Interviewer: This site on a bacterial MmcQ/YjbR family DNA-binding protein mixes greasy side chains with charges and exposed loop backbone. How does a nanobody cover it without stranding polar groups away from water?

The target sequence is: MDLETIRDFALSFKESSEGFPFDSDTLVFKVAGKMFLLVSLEYNPIKMSLKHLPEKGLDYREQYSSVEGAYHMNKTHWSSVVLDGSIDWETLRSWIQDSHDLVVSSLPKYKQKELRGDA

The starting nanobody is: QVQLVESGGGSVQPGGSLRLSCVVSGYISSDYAVGWFRQVPGKGLEWVSGIAWDTGYTYYADSVKGRFTISQDNAKNTVYLQMNSLKPEDTAMYYCAAGNPDYFREGGVDYWGKGTQVTVSS

Folding the sequences together gives this model.
């Protein structure tokens, strides 16, 4: 699993963007201005942080030793994943998708329709 | 009207601690950062710390990492800066500020407080 694979998927979402709002080592992905994925580049292996419902975060941390409460963030809704190869890409991709969808669900309904491509 | 009101400044000996508070009134965009800048007399403003309002993501200037802790209490619309292991060089006017995280630490601030003085001396 490498950064380019994560970037390609995260940027595939409509109105997604990337940047370094906090420091030069934390790559942040946003959808419609809201953060849904952060990648901490200073670590080796790199870590990524993503949003989840509280019960899902407990499940992830129980099931995978590479998952912990997110550094510097609300640990109830955010977890960090060490990208050490212990979790396959299909699983990681589904979690990124879920994080994106959870963030989109918090947007006004007209924006949710626009992002889904509905008319 | 957005207002940021600081409190908690004062005088303390080196090695001491203070906690600053910033009460946020009015509407601030959920994607904003709220945090602290400081100004030593005769020098420019220096960014100290910030917290992203909706995620709780905290970040710090290198000069204060490990000594200062920023936190929020959304029920009270308040941001705190716990300052431990204070040094004479931490003496400054501390300003609460809010703005877009993309530009915040570089001084891209939309709202400023009036400041609270912190003095660290023997």
């Amino acid at each position: 699993m490498d950064l380019e694979t994560i970037r390609d998927f995260a940027l595939s979402f409509k109105e997604s963007s990337e940047g370094f709002p906090f420091d030069s080592d934390t790559l942040v992905f946003k959808v419609a201005g809201k953060m849904f994925l952060l990648v901490s580049l200073e670590y080796n292996p790199i870590k990524m942080s993503l949003k989840h419902l509280p019960e899902k975060g407990l499940d992830y941390r129980e099931q995978y030793s590479s998952v912990e409460g997110a550094y510097h963030m609300n640990k109830t809704h955010w977890s960090s994943v060490v990208l050490d190869g212990s979790i396959d890409w299909e699983t990681l991709r589904s979690w990124i998708q879920d994080s994106h969808d959870l963030v989109v669900s918090s947007l006004p309904k007209y924006k949710q329709k626009e992002l889904r491509g509905d008319a | 009207q957005v207002q940021l009101v600081e409190s908690g400044g004062g005088s303390v000996q080196p090695g001491g601690s203070l906690r600053l508070s910033c009460v946020v009134s009015g509407y601030i965009s959920s994607d904003y950062a709220v945090g602290w800048f400081r100004q030593v007399p005769g020098k420019g403003l220096e960014w100290v710390s910030g917290i992203a309002w909706d995620t709780g993501y905290t970040y710090y200037a290198d000069s204060v990492k490990g000594r200062f802790t920023i936190s929020q209490d959304n029920a009270k619309n308040t941001v705190y800066l716990q300052m431990n292991s204070l040094k004479p060089e931490d003496t400054a006017m501390y300003y609460c500020a809010a703005g877009n995280p993309d530009y915040f630490r570089e001084g891209g601030v939309d709202y400023w407080g009036k400041g609270t003085q912190v003095t660290v001396s023997s």

Designer: We can compare variants, each made from the template, meaning the best design so far. All structures and binding changes here are computed, not measured. Numbering runs sequentially along each chain, without an antibody scheme.

Interviewer: The first round is D102→Y, in CDR3. What happens?

Designer: Predicted affinity falls sharply. D102 forms a salt bridge with target K30, which neutral tyrosine cannot replace. That is a plausible cause, but the variant has no reliable modelled placement.

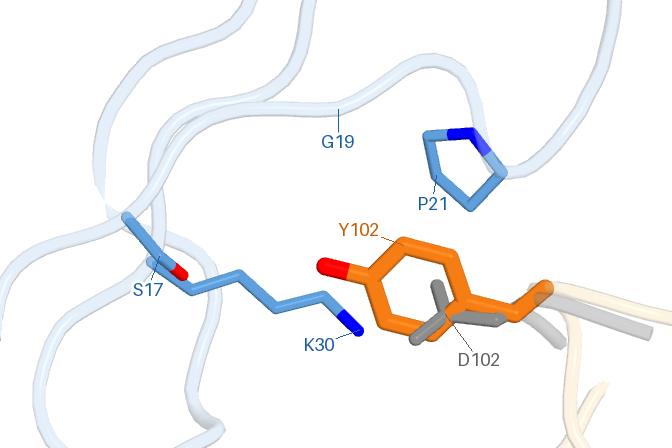
D102→Y near target P21 and K30, with the old side chain gray, the new one orange and target residues blue. Here and below, any dashes link polar atoms that lie close in one sampled model; some don't hold up in repeat predictions, and the text doesn't count them.

Interviewer: What about D31→Y + P101→V, in CDR1 and CDR3?

Designer: The modelled interface improves greatly, and this becomes the template. Both old residues only graze the target. Y31 hydrogen-bonds to the backbone of target A32 and lies against G33 and K34, while V101 meets target F22 and M35. Binder Y57 also gains contact with target H72. Either edit, or both, could be responsible.

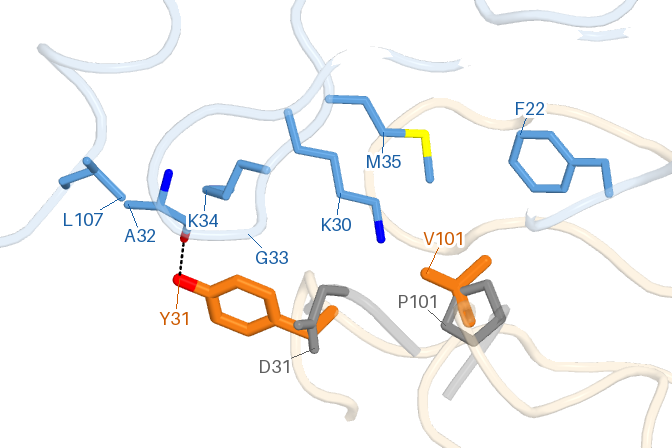
D31→Y + P101→V with target F22, A32, G33, K34 and M35.

Interviewer: And V101→W?

Designer: It outperforms the template in silico and is carried forward. Tryptophan keeps target F22 and M35, adds P21, V28, K30 and K34, and hydrogen-bonds to the G33 backbone. Its broad ring and polar NH seem suited to this mixed surface, although binder Y57 stops packing against target T26.

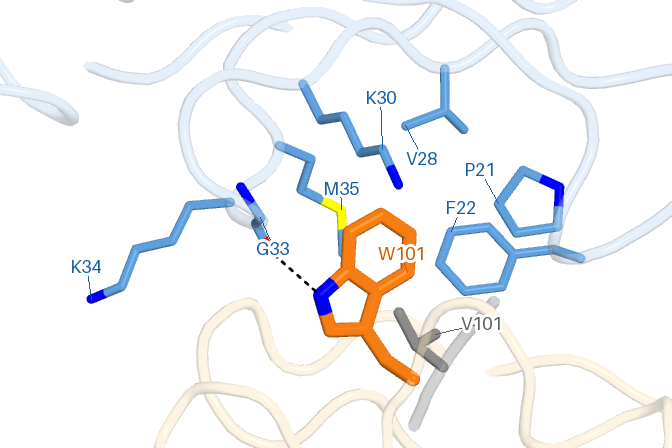
V101→W among target P21, F22, V28, K30, G33, K34 and M35.

Interviewer: How does Y31→W + Y57→F fare?

Designer: It is computed to be strongly unfavorable. W31 still covers target G33 and K34 but lacks the A32 bond. In CDR2, F57 keeps target F22, L38 and M73, gaining T26 and losing H72. Binder W101 also loses its hold on target G33 and K34. Lost hydrogen bonds may matter, but neither edit is isolated.

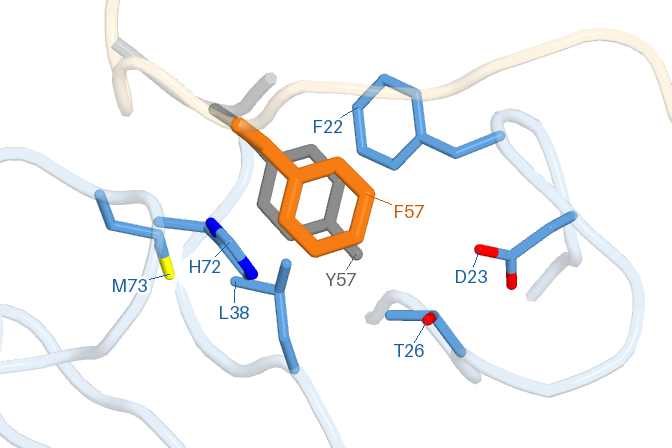
Y57→F with target F22, T26, L38, H72 and M73.

Interviewer: What does G56→E + Y59→F do in CDR2?

Designer: Predicted affinity rises, and both edits enter the template. Where glycine hardly reaches the target, E56 rests against target N74 and hydrogen-bonds to it. F59 meets target F22 as tyrosine does, while binder Y57 loses its packing against target H72. The new bond may help, though the gain belongs to the pair.

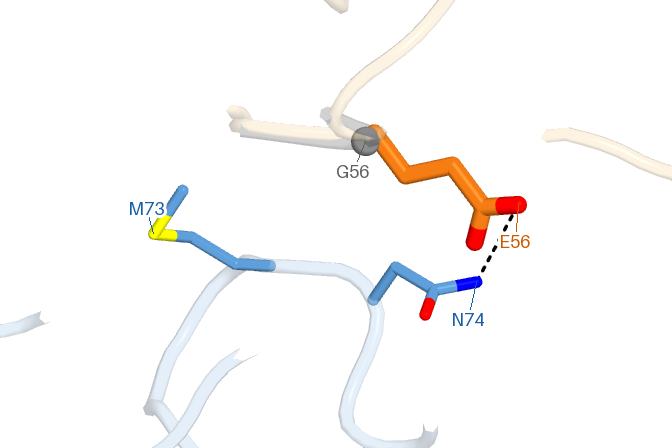
G56→E beside target M73 and N74.

Interviewer: Next is Y31→W + Y57→G.

Designer: That underperforms badly in silico, with no trustworthy binding arrangement. Y31's bond to target A32 is at stake, and glycine removes the ring covering target F22, L38 and M73, probably loosening CDR2 too.

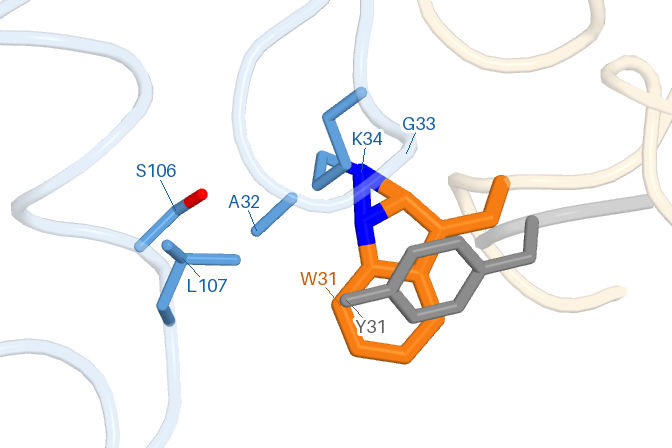
Y31→W near target A32, G33 and K34.

Interviewer: And E56→T + F59→M?

Designer: Predicted affinity falls steeply, and the complex cannot be placed with confidence. Threonine may be too short to copy glutamate's bond to target N74, and flexible methionine may suit target F22 less than a ring does.

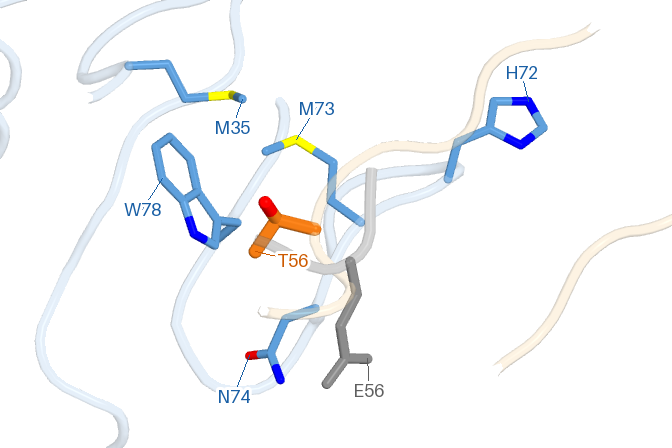
E56→T, overlaid on the template's pose, near target M73 and N74.

Interviewer: What comes of Y31→S + R105→I?

Designer: The modelled interface deteriorates. Serine merely brushes target G33, giving up A32 and K34. In CDR3, R105 hydrogen-bonds to the backbone of target F20, P21 and F22. Isoleucine has no side-chain donors and keeps only packing against F22. Both losses probably contribute.

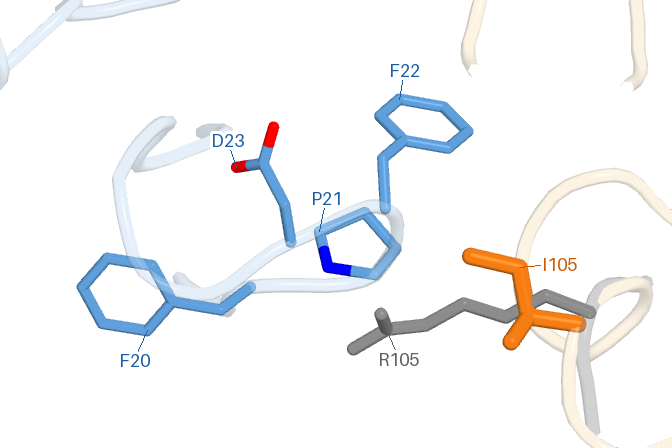
R105→I beside target F20, P21, F22 and D23.

Interviewer: Suppose the edit is W101→V.

Designer: It is predicted to be strongly deleterious. Valine retains only target F22 and M35, losing the wider coverage and the G33 bond. Binder A52, Y57 and R105 pick up contacts, apparently without compensating.

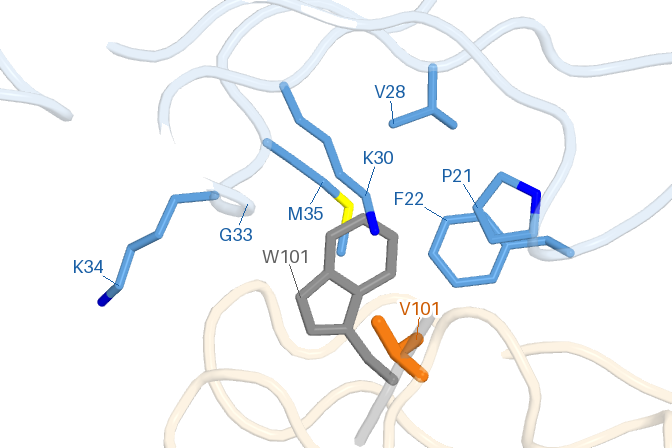
W101→V with target P21, F22, V28, G33 and M35.

Interviewer: How about T55→L, in CDR2?

Designer: The modelled interface deteriorates markedly. Leucine keeps target M35, W78 and the backbone bond with N74, but loses M73. Binder W101 loses target G33 and K34, and binder R105 its bond to target F22. The bulkier side chain may shift how the whole nanobody sits.

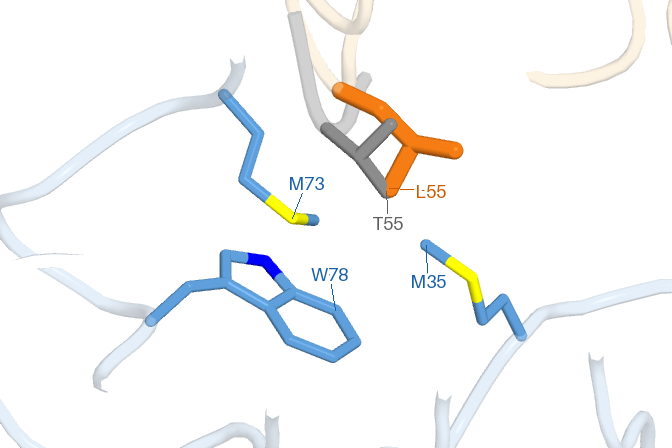
T55→L against target M35, M73 and W78.

Interviewer: What happens with Y57→N?

Designer: Predicted affinity falls a long way, and the binding geometry becomes uncertain. Small, polar asparagine is presumably a poor substitute for a ring against the hydrophobic target residues F22, L38 and M73.

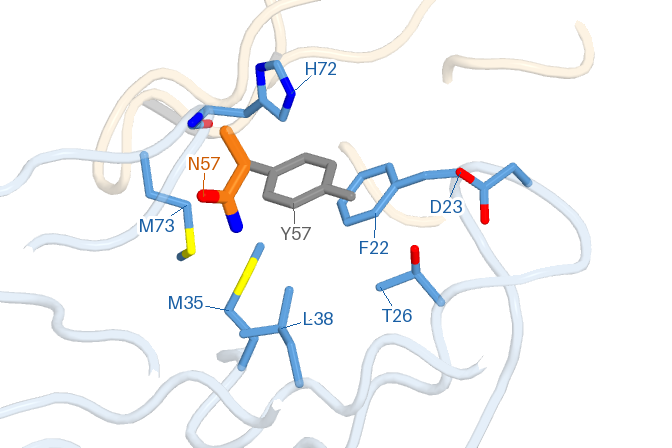
Y57→N, overlaid on the template's pose, near target F22, L38 and M73.

Interviewer: And W101→Y?

Designer: It underperforms in silico, though less severely than valine. Tyrosine preserves target F22, K30, M35 and the G33 bond, but misses P21, V28 and K34. The series suggests that this position rewards both ring area and a hydrogen-bond donor.

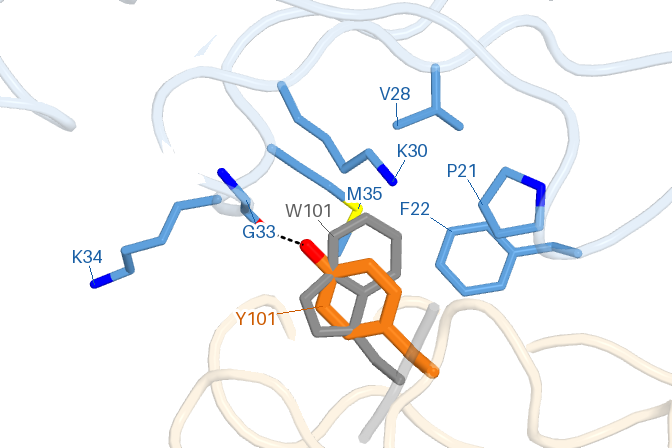
W101→Y among target P21, F22, V28, K30, G33, K34 and M35.

Interviewer: This round is D54→E, in CDR2.

Designer: It is predicted to be neutral, so the template keeps D54. Aspartate scarcely reaches target K34, whereas the longer glutamate forms a salt bridge with it. The cost of desolvating and ordering two flexible side chains may cancel the attraction.

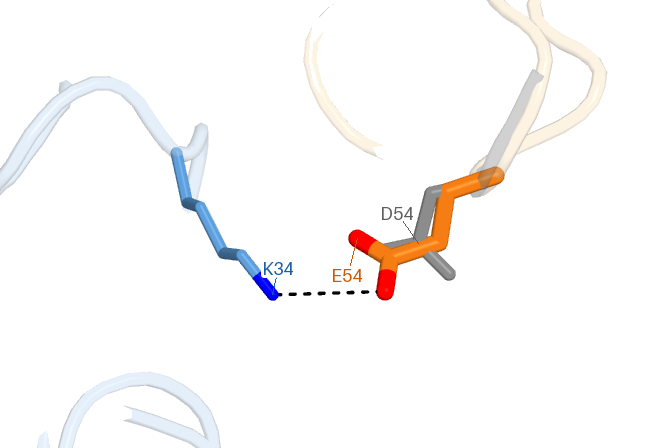
D54→E beside target K34.

Interviewer: What does R105→W do?

Designer: It is computed to be highly unfavorable. Of arginine's bonds to the target's F20, P21 and F22 backbone, tryptophan keeps only the one to P21, and binder W101 loses target V28. A rigid indole seems unable to imitate arginine's spread of donors.

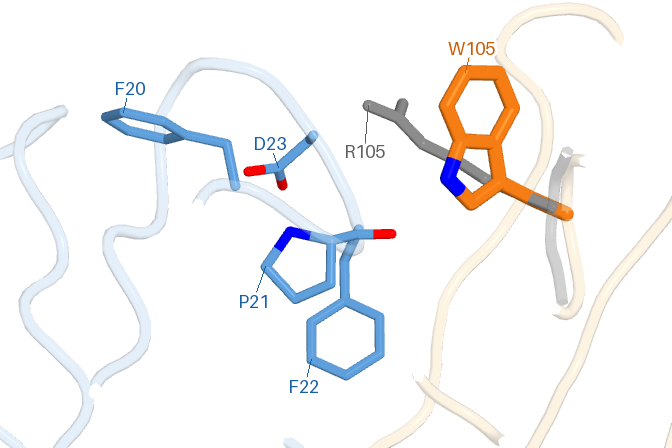
R105→W beside target F20, P21, F22 and D23.

Interviewer: And Y31→N + W101→V together?

Designer: The pair underperforms heavily in silico. N31 only skims target G33, losing A32 and K34, and V101 touches just target F22. Shrinking both aromatics apparently uncovers more than the gains at binder A52, Y57 and R105 can offset.

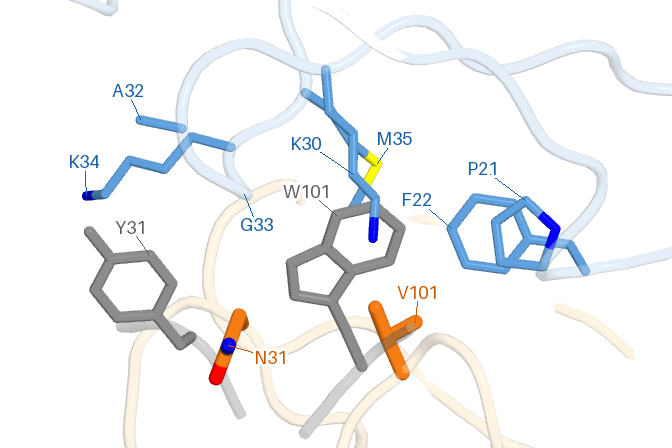
Y31→N + W101→V with target F22, A32, G33, K34 and M35.

Interviewer: What about D54→N + D102→E?

Designer: Predicted affinity falls drastically, leaving no dependable pose. Asparagine removes a charge near target K34, and glutamate lengthens the side chain that pairs with target K30. That salt bridge may need precise reach, but the two effects cannot be separated.

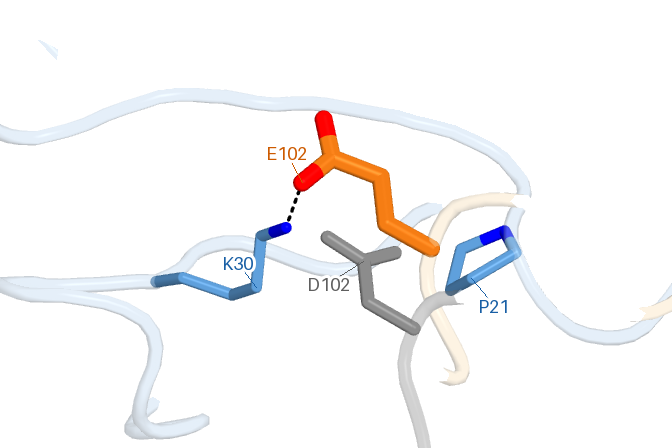
D102→E near target P21 and K30.

Interviewer: How does F59→T compare?

Designer: The modelled interface deteriorates greatly. Threonine still touches target F22, while binder R105 loses its bond to the target's P21 backbone. Those contacts hardly explain so large a drop, although a small side chain may cover F22 less well.

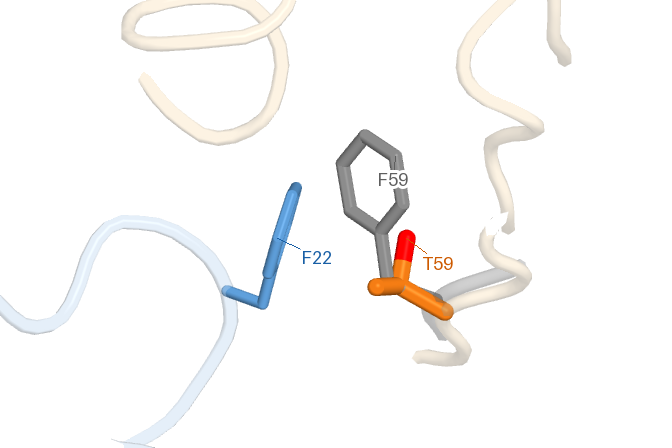
F59→T beside target F22.

Interviewer: And R105→F?

Designer: It is predicted to be severely deleterious. Phenylalanine leans on target P21 but makes none of arginine's backbone bonds, and binder W101 again loses target V28. Hydrophobic bulk appears unable to replace donors here.

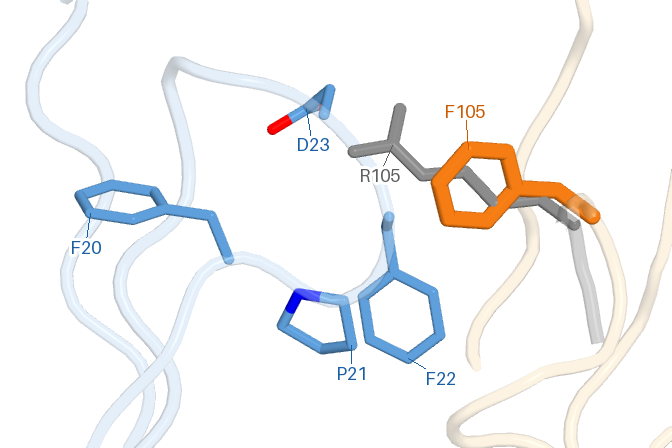
R105→F beside target F20, P21, F22 and D23.

Interviewer: Which design ranks highest overall?

Designer: The one carrying D31→Y + G56→E + Y59→F + P101→W. It far outperforms the start in silico, and its interface is predicted with confidence.

Its sequence is: QVQLVESGGGSVQPGGSLRLSCVVSGYISSYYAVGWFRQVPGKGLEWVSGIAWDTEYTFYADSVKGRFTISQDNAKNTVYLQMNSLKPEDTAMYYCAAGNWDYFREGGVDYWGKGTQVTVSS

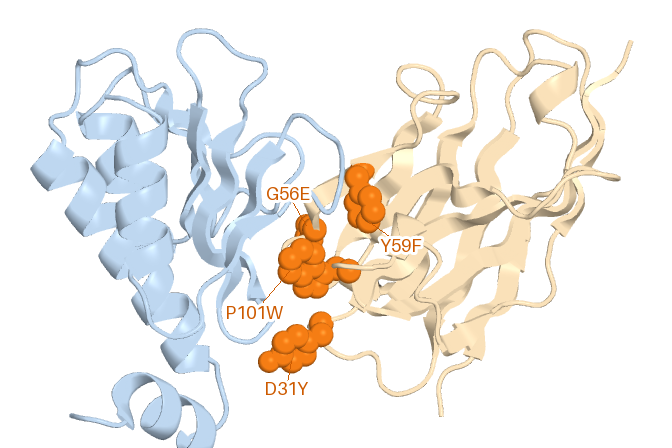
The whole final complex, with the target pale blue, the binder pale orange and side chains differing from the start as orange spheres.

Interviewer: So what does this target want from a binder?

Designer: The predictions favor aromatics around target F22. Binder W101 extends across to target V28 and M35, binder Y57 covers target L38 and M73, and binder F59 adds another ring. At binder position 31 they favor tyrosine, bonding to the target's A32 backbone.

Around that core, they favor well-fitted polar partners: binder R105 for the target backbone from F20 to F22, binder D102 for target K30, and a compact T55 against target M35, M73 and W78. Binder E56 bonds to target N74, though its support comes only from paired edits. Binder S30 and T58, never varied, bond to target K34 and H72 respectively.

The predictions argue against shrinking the aromatics, putting leucine at 55, or trading the charges at 102 and 105 for rings. An extra salt bridge at 54 brings no computed benefit.